Designing a nanobody against the OCT domain of Obg

The target is the OCT domain of the GTPase Obg from Thermobifida fusca. The site spans a helical surface and the neighboring strands and loops near the domain's C-terminus.

Target sequence: PREIGEIPFQVIPLGNNVFRVIGDKPTRWVRQTDFSNDEAVGYLADRLNRLGIEEALAEAGATAGAEVHIGDEDNPVVFDWDP

Starting nanobody sequence: QVQLVETGGGLVQPGGSLRLSCTASGFIIRLSWMYWVRQAPGKGLEWLSEISRYDGTTSYADSVKGRFTISRDNAKNTLYLQMNSLQPDDTAVYFCAKERLILGGGGRIEYYWGQGTQVTVSS

Co-folded model of the target and the binder:
């Protein structure tokens, strides 16, 4: 059976090429990532891409340089999108 | 957009102290990994100190441990480096840096840099 509370993800435009990503997997993955480690960031980026995050950003109207917020709303991890 | 402006450098005698400031705009310091880095004349970059975005945990290079203290004032969006017991070997341009997390292209870490502030320790 499917785990309770597992949702793929959702991309929400916030205006001015800023986007928020909501979802259990993206949130857990950013919590687990050592952001002082290049290889860890690359691994995270690869997992997010395979989940469809970059495709969803593009579909939501994101362009290069988009500011992408992932994780807790009051403590998000912020990325610049360089497709 | 993102800007980092270092101030507080200058000429100081050996054994002296200086406090550097890095005023940030275009982002929130509390949500960012922040660093102090220096470059002595003719040398490469030396990463001196970092402060964690999460809980404010700090770390230091061995060369400055016990003498330098990184801190931040989240209300003023400003990063600090208190430098004590300065010696001529501490002469350098000091930069603050903000981690820039890149999504896409395989993901990577880059940095935003300030213009730097000169610290000269001399008799």

All structures here are computed, so every binding outcome is a prediction rather than a measurement. Numbering runs sequentially along each chain and follows no antibody scheme.

At the start, the binder's CDR3 loop lies along target residues Phe79 to Asp82 and reaches the helical surface, while CDR1 and CDR2 meet the target loop around Asn75. Each candidate is built from, and compared with, the best design so far, called the parent.

What's the binding verdict on Leu31→Trp? Favorable: predicted binding is stronger. In CDR1, leucine rests against target Asn75 and Pro76. Tryptophan keeps those contacts, extends to target His69, Asp74 and Val78, and hydrogen-bonds to the Asp74 backbone. Its broad indole ring, which carries a hydrogen-bond donor, probably suits this mix of polar and nonpolar surface. This candidate becomes the parent.

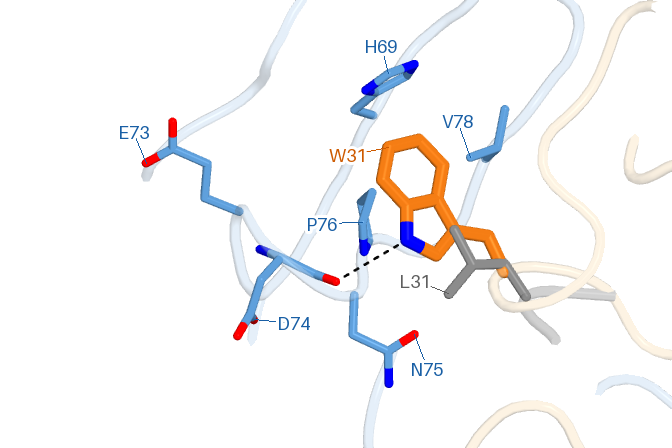
Leu31→Trp, with the old side chain gray, the new one orange and target residues, including His69, Asp74 and Val78, blue. The close-ups each come from a single predicted structure, whose polar contacts are dashed; a bond that most other predictions lack is treated as absent in the text.

Good or bad for binding: Tyr54→Leu, Gly106→Tyr and Tyr112→Pro together? Bad, by a large predicted margin. In CDR2, position 54 trades glancing contact with target Val30, Phe35 and Val77 for packing against Asn75. In CDR3, Gly106 skims target Gly42 and Ala45, but tyrosine finds no lasting partner, and proline loses Tyr112's hydrogen bond to target Asp80. Binder Trp31 and Arg53 also lose bonds to the target backbone. Proline may distort CDR3, though no single change can be blamed. The parent stays.

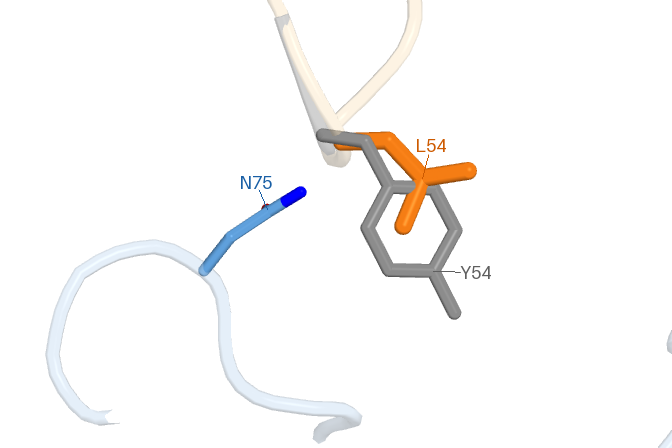
Tyr54→Leu beside target Asn75, with the old binder overlaid on the new pose.

Is Gly105→Ser a neutral change as far as binding goes? Yes, about neutral in the model. This CDR3 glycine only grazes target Asp82, whereas serine hydrogen-bonds to its backbone. The new bond may merely repay the cost of displacing water. The change is not kept.

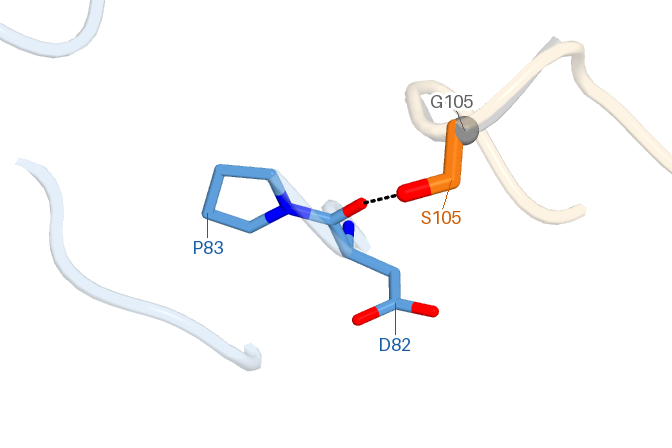
Gly105→Ser beside target Asp82 and Pro83.

Is the effect of Arg100→Leu on affinity enhancing, neutral or detrimental? Strongly detrimental, by prediction. The CDR3 arginine lies against target Asp80 and forms a salt bridge with it. Leucine still touches Asp80 but cannot pair with its charge, and binder Trp31 and Arg53 lose hydrogen bonds to target Asp74 and Asn75. The salt bridge may therefore help position the wider interface. The parent keeps arginine.

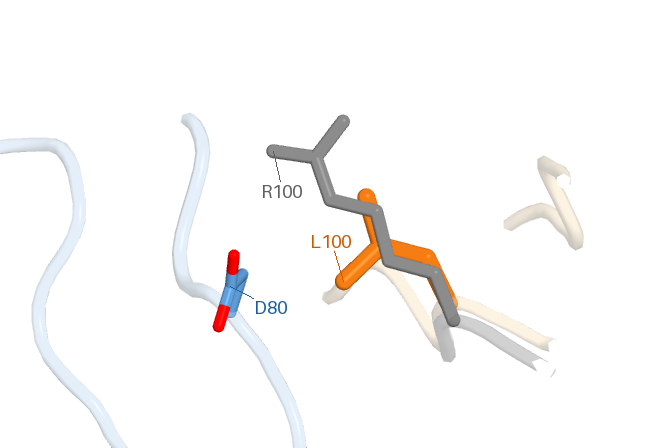
Arg100→Leu next to target Asp80.

How's binding affected by Leu103→Arg? Very negatively, the model predicts. This CDR3 leucine nestles among target Ala45, Leu48, Phe79 and Trp81, while its backbone pairs with those of target Asp80 and Asp82. With arginine, the binder cannot be placed reliably on the target. A long, charged side chain is probably too costly to bury in this hydrophobic pocket, and the candidate is dropped.

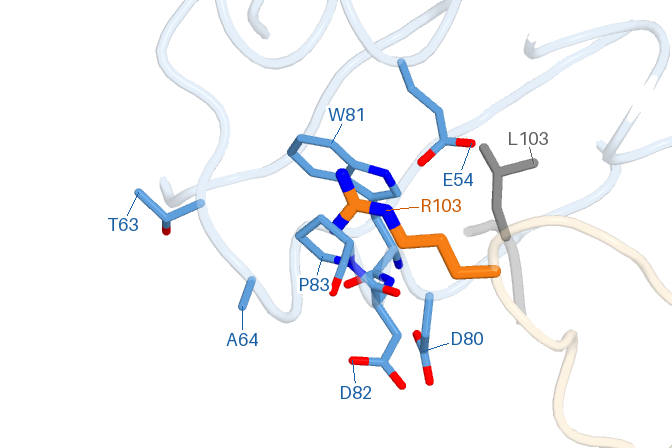
Leu103→Arg overlaid on the parent's pose, near target Glu54, Asp80, Trp81 and Asp82.

What's the verdict on combining Ile29→Val, Tyr54→Leu and Gly105→Ser? Favorable: stronger binding is expected. Neither residue at CDR1 position 29 makes lasting contact with the target. Binder Leu54 brushes target Asn75 in place of tyrosine's faint contacts, and Ser105 again bonds to the target Asp82 backbone. Since that serine was neutral alone, the contacts do not explain the gain. Leu54's presence here does suggest that the earlier three-change loss owed more to Gly106→Tyr or Tyr112→Pro. Val29, Leu54 and Ser105 all pass into the new parent.

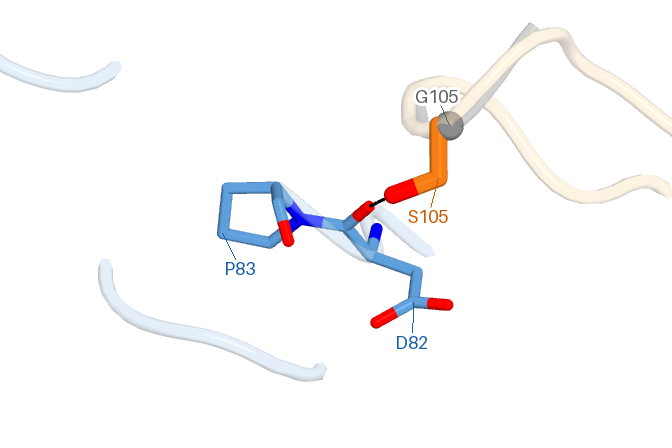
Gly105→Ser in the combined candidate, with target Asp82 and Pro83.

Good or bad for binding: Trp31→Arg? Bad, according to the model. Arginine preserves the hydrogen bond to the target Asp74 backbone but gives up tryptophan's packing over that loop and target His69 and Val78. New contacts from binder Arg53 and Glu99 do not compensate. The ring's broad surface thus seems to matter beyond its hydrogen bond, and tryptophan stays.

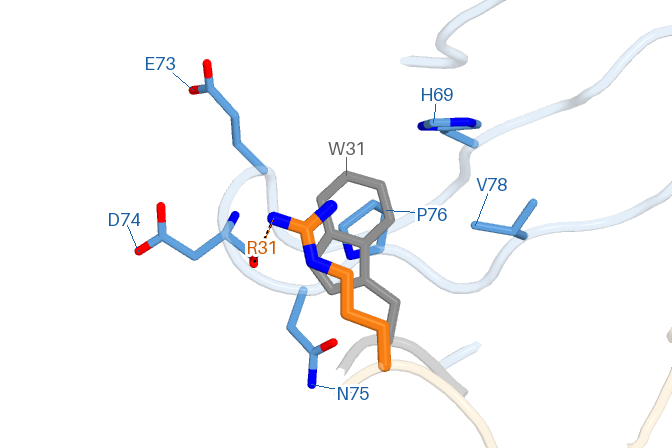
Trp31→Arg among target His69, Asp74, Asn75, Pro76 and Val78.

Is Leu101→Phe a neutral change for binding? No, it's predicted to be detrimental. This CDR3 leucine sits against target Phe35 and Phe79, its backbone bonded to that of target Asp80. Phenylalanine retains all of this and also reaches target Val77, so the contacts alone do not explain the loss. A larger, stiffer side chain may fit less comfortably. The parent is unchanged.

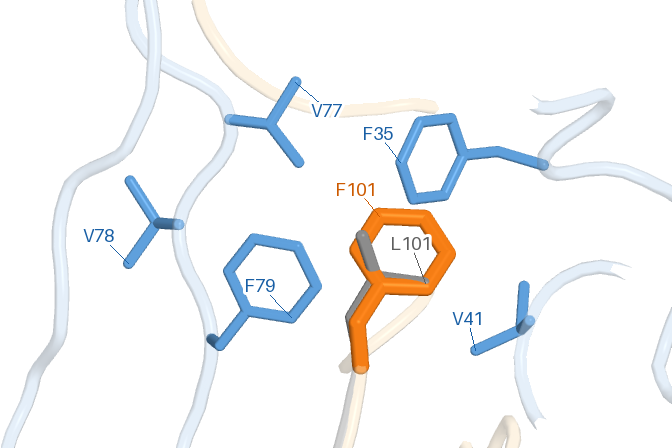
Leu101→Phe near target Phe35, Val77 and Phe79.

How should Trp31→Tyr be classed for affinity: enhancing, neutral or detrimental? Detrimental, with a large predicted loss. Tyrosine only skims target Asp74 and Asn75, losing tryptophan's packing and its bond to the target backbone. Binder Arg53 also loosens its hold on Asn75, although binder Leu54 and Glu99 gain contacts. An aromatic ring is apparently insufficient without the indole's size and donor placement. The candidate is set aside.

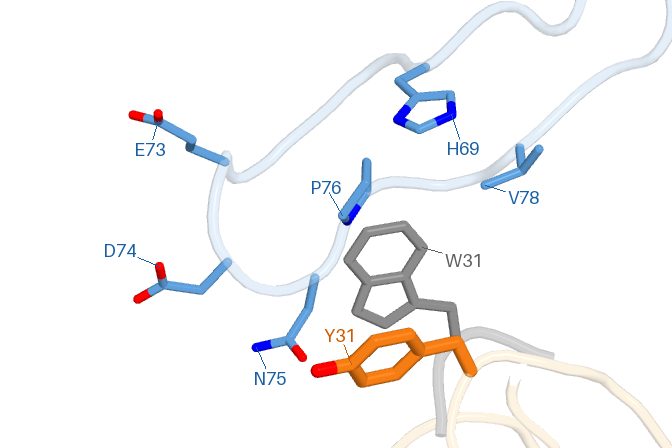
Trp31→Tyr with target His69, Asp74, Asn75 and Pro76.

How's binding affected by Trp31→His, Arg53→Phe and Glu99→Ala together? Negatively, and the computed drop is large. Histidine makes only faint contact with the target loop that tryptophan covers. In CDR2, phenylalanine still touches target Val77 and bonds to Asn75 through its own backbone, but its ring cannot replace arginine's hydrogen bonding to target Asn75 and Pro76. In CDR3, alanine loses glutamate's light touch on target Phe35. Binder Tyr112 also lets go of target Asp80. Other substitutions make position 31 a suspect, but the effects cannot be separated. None of these changes is kept.

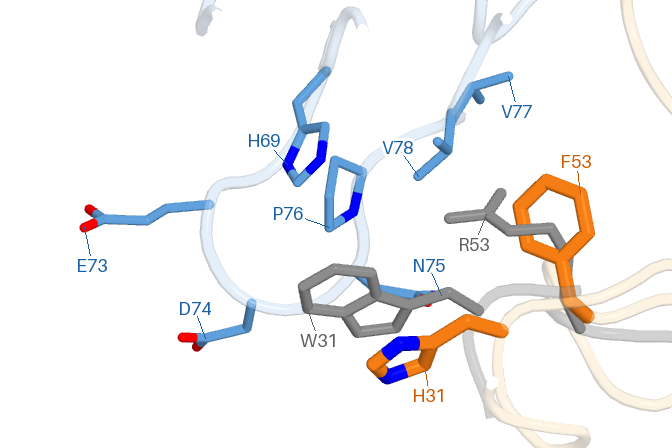
Arg53→Phe and Trp31→His beside target His69 and the stretch from Glu73 to Val78.

What's the binding verdict on Gly104→Lys? Unfavorable: predicted binding is weaker. This CDR3 glycine lightly touches target Glu54, Trp81 and Asp82. Lysine brushes target Ala45, Glu54 and Asp82 without forming a salt bridge. Its neighbors rearrange: binder Ser105 and Gly106 gain bonds to target Asp46, while binder Leu103 and Ser105 lose theirs to the Asp82 backbone. Glycine probably permits a loop shape that preserves this pairing, and it remains in the parent.

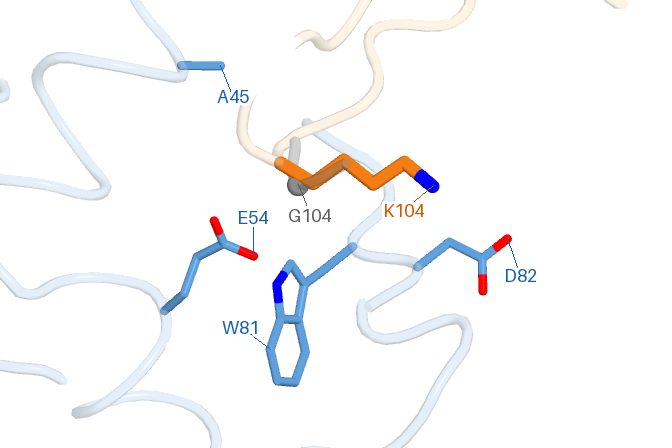
Gly104→Lys among target Ala45, Glu54, Trp81 and Asp82.

Good or bad for binding: Ser52→Phe? Good, the model predicts. Neither side chain at this CDR2 position has a stable target contact. Binder Leu54 settles against target Asn75, while binder Trp31 loses target His69 and binder Arg53 loses some contact with Asn75. These shifts offer no clear explanation, though phenylalanine might help shape the binder's own loops. This candidate becomes the parent.

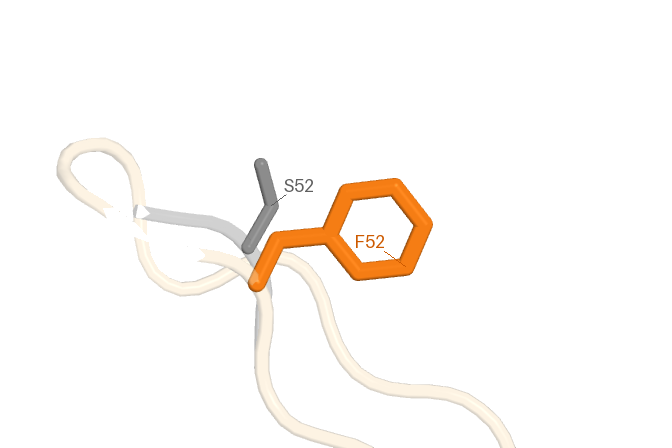
Ser52→Phe, with no target residue near enough to be drawn.

Is Leu103→His neutral as far as binding goes? No, it's expected to be strongly detrimental. Histidine keeps leucine's backbone pairing and its contacts with target Ala45, Leu48, Phe79 and Trp81, and even adds a hydrogen bond to target Asn49. The likely cost, which contacts do not show, is burying a polar ring in a hydrophobic pocket. That reading also fits the arginine result. Leucine stays.

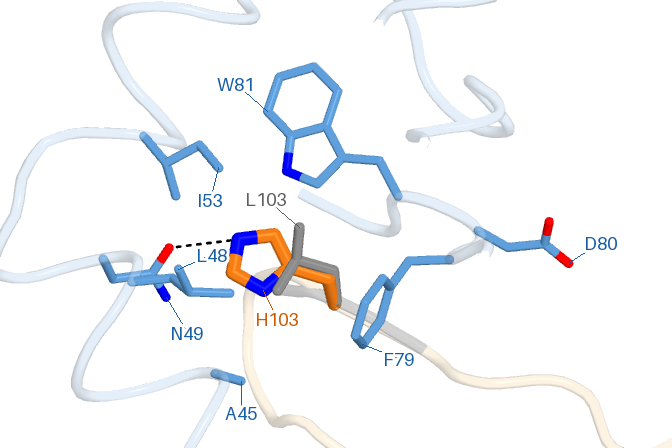
Leu103→His among target Ala45, Leu48, Asn49, Phe79 and Trp81.

Are Trp33→Leu, Gly104→Lys and Ile109→Arg together enhancing, neutral or detrimental? Detrimental: predicted affinity falls sharply. In the parent, CDR1 Trp33 leans on target Phe35, and CDR3 Ile109 lies against target Ser36, Asp38 and Val41, its backbone bonded to Asp38. The candidate yields no trustworthy bound arrangement. Gly104→Lys was already unfavorable alone, and disturbing the nonpolar contacts may compound the damage, but each change's share is unknown. The parent stands.

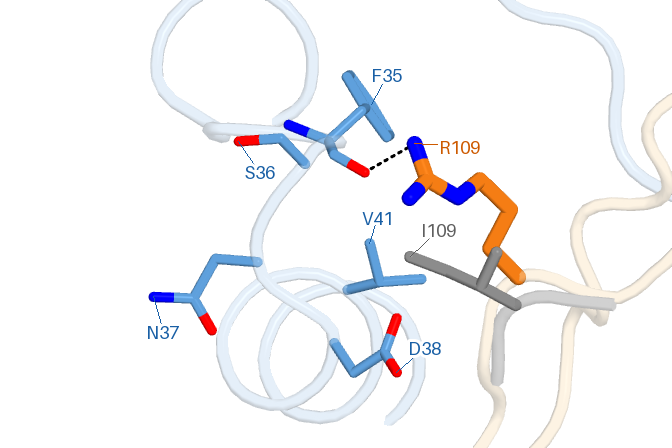
Ile109→Arg near target Phe35, Ser36, Asp38 and Val41.

How's binding affected by Trp31→Tyr now that the parent carries Phe52? Negatively, again by a large predicted margin. Tryptophan's bond to the target Asp74 backbone and its packing against Asn75, Pro76 and Val78 give way to marginal contact with Asp74 and Asn75. Binder Arg30 also loses its hydrogen bond to Asn75. The preference for tryptophan holds in both backgrounds, and it is retained.

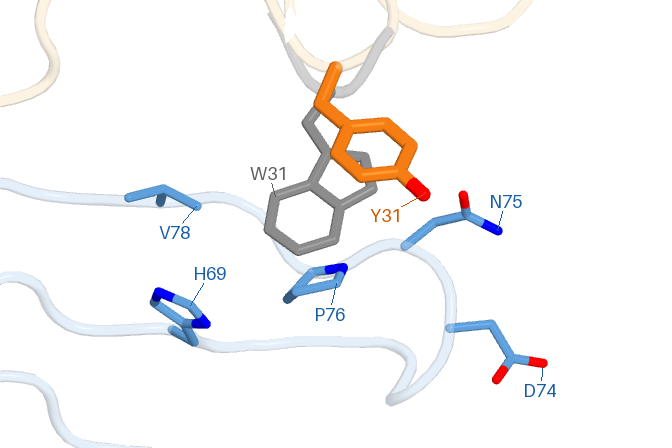
Trp31→Tyr beside target Asp74, Asn75, Pro76 and Val78.

What's the binding verdict on Glu99→Leu? Indifferent: no real change is predicted. Leucine packs against target Phe35, which glutamate hardly reaches, and binder Trp33 gains contact with target Val77. A nonpolar side chain is a reasonable partner for a phenyl ring, yet the added packing brings no evident benefit. The change is not carried forward.

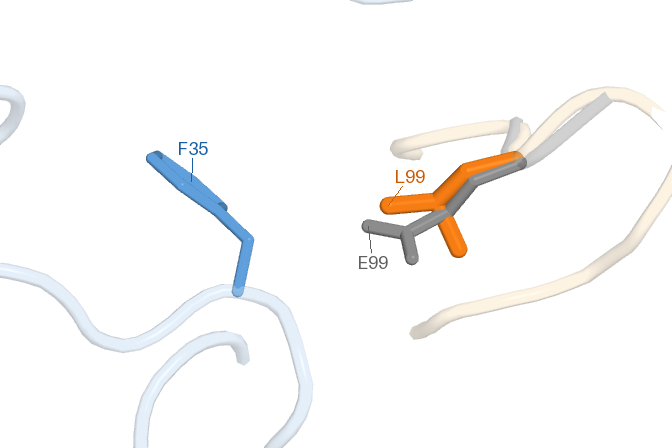
Glu99→Leu next to target Phe35.

Good or bad for binding: Leu101→Trp? Very bad, by prediction. Like phenylalanine, tryptophan keeps leucine's contacts with target Phe35, Phe79 and Asp80 and adds Val77. This time, however, binder Trp33 loses its contact with Phe35. The penalty grows with ring size, which suggests crowding. The parent keeps leucine.

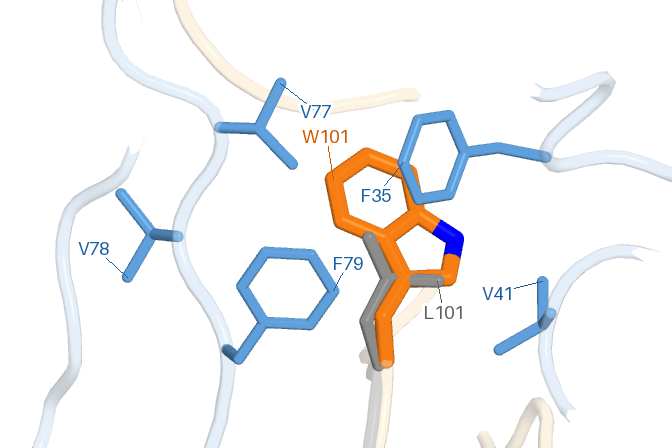
Leu101→Trp near target Phe35, Val41, Val77 and Phe79.

The best design overall is the Ser52→Phe candidate, which also carries Ile29→Val, Leu31→Trp, Tyr54→Leu and Gly105→Ser. It is predicted to bind far better than the starting nanobody, and its interface is modeled with confidence.

Final sequence: QVQLVETGGGLVQPGGSLRLSCTASGFIVRWSWMYWVRQAPGKGLEWLSEIFRLDGTTSYADSVKGRFTISRDNAKNTLYLQMNSLQPDDTAVYFCAKERLILGSGGRIEYYWGQGTQVTVSS

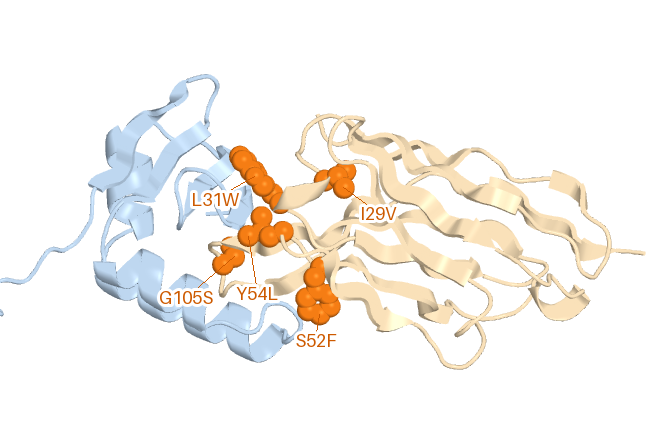
The final complex, with the target pale blue, the binder pale orange and side chains that differ from the start as orange spheres.

Against this target, the predictions favor a CDR3 whose backbone pairs with target Asp80 and Asp82. Binder position 103 wants a nonpolar side chain such as leucine for the pocket beside target Trp81, and position 101 prefers leucine to a bulky ring. Binder Arg100 supplies a positive partner for target Asp80, and Gly104 appears to keep the loop in register. Binder Trp33, Arg108, Ile109 and Tyr112 also contribute contacts, though none is tested alone.

At the target loop around Asn75, the predictions favor tryptophan at binder position 31, with Arg53 donating hydrogen bonds nearby. Binder Phe52 seems to help indirectly, and Val29, Leu54 and Ser105 are supported only as a group. The models argue against polar or charged residues at binder position 103, aromatic bulk at 101, lysine at 104, removing the charge at 100 and replacing the indole at 31. They reward a side chain that matches the space and polarity of its surroundings more consistently than one that simply adds contacts.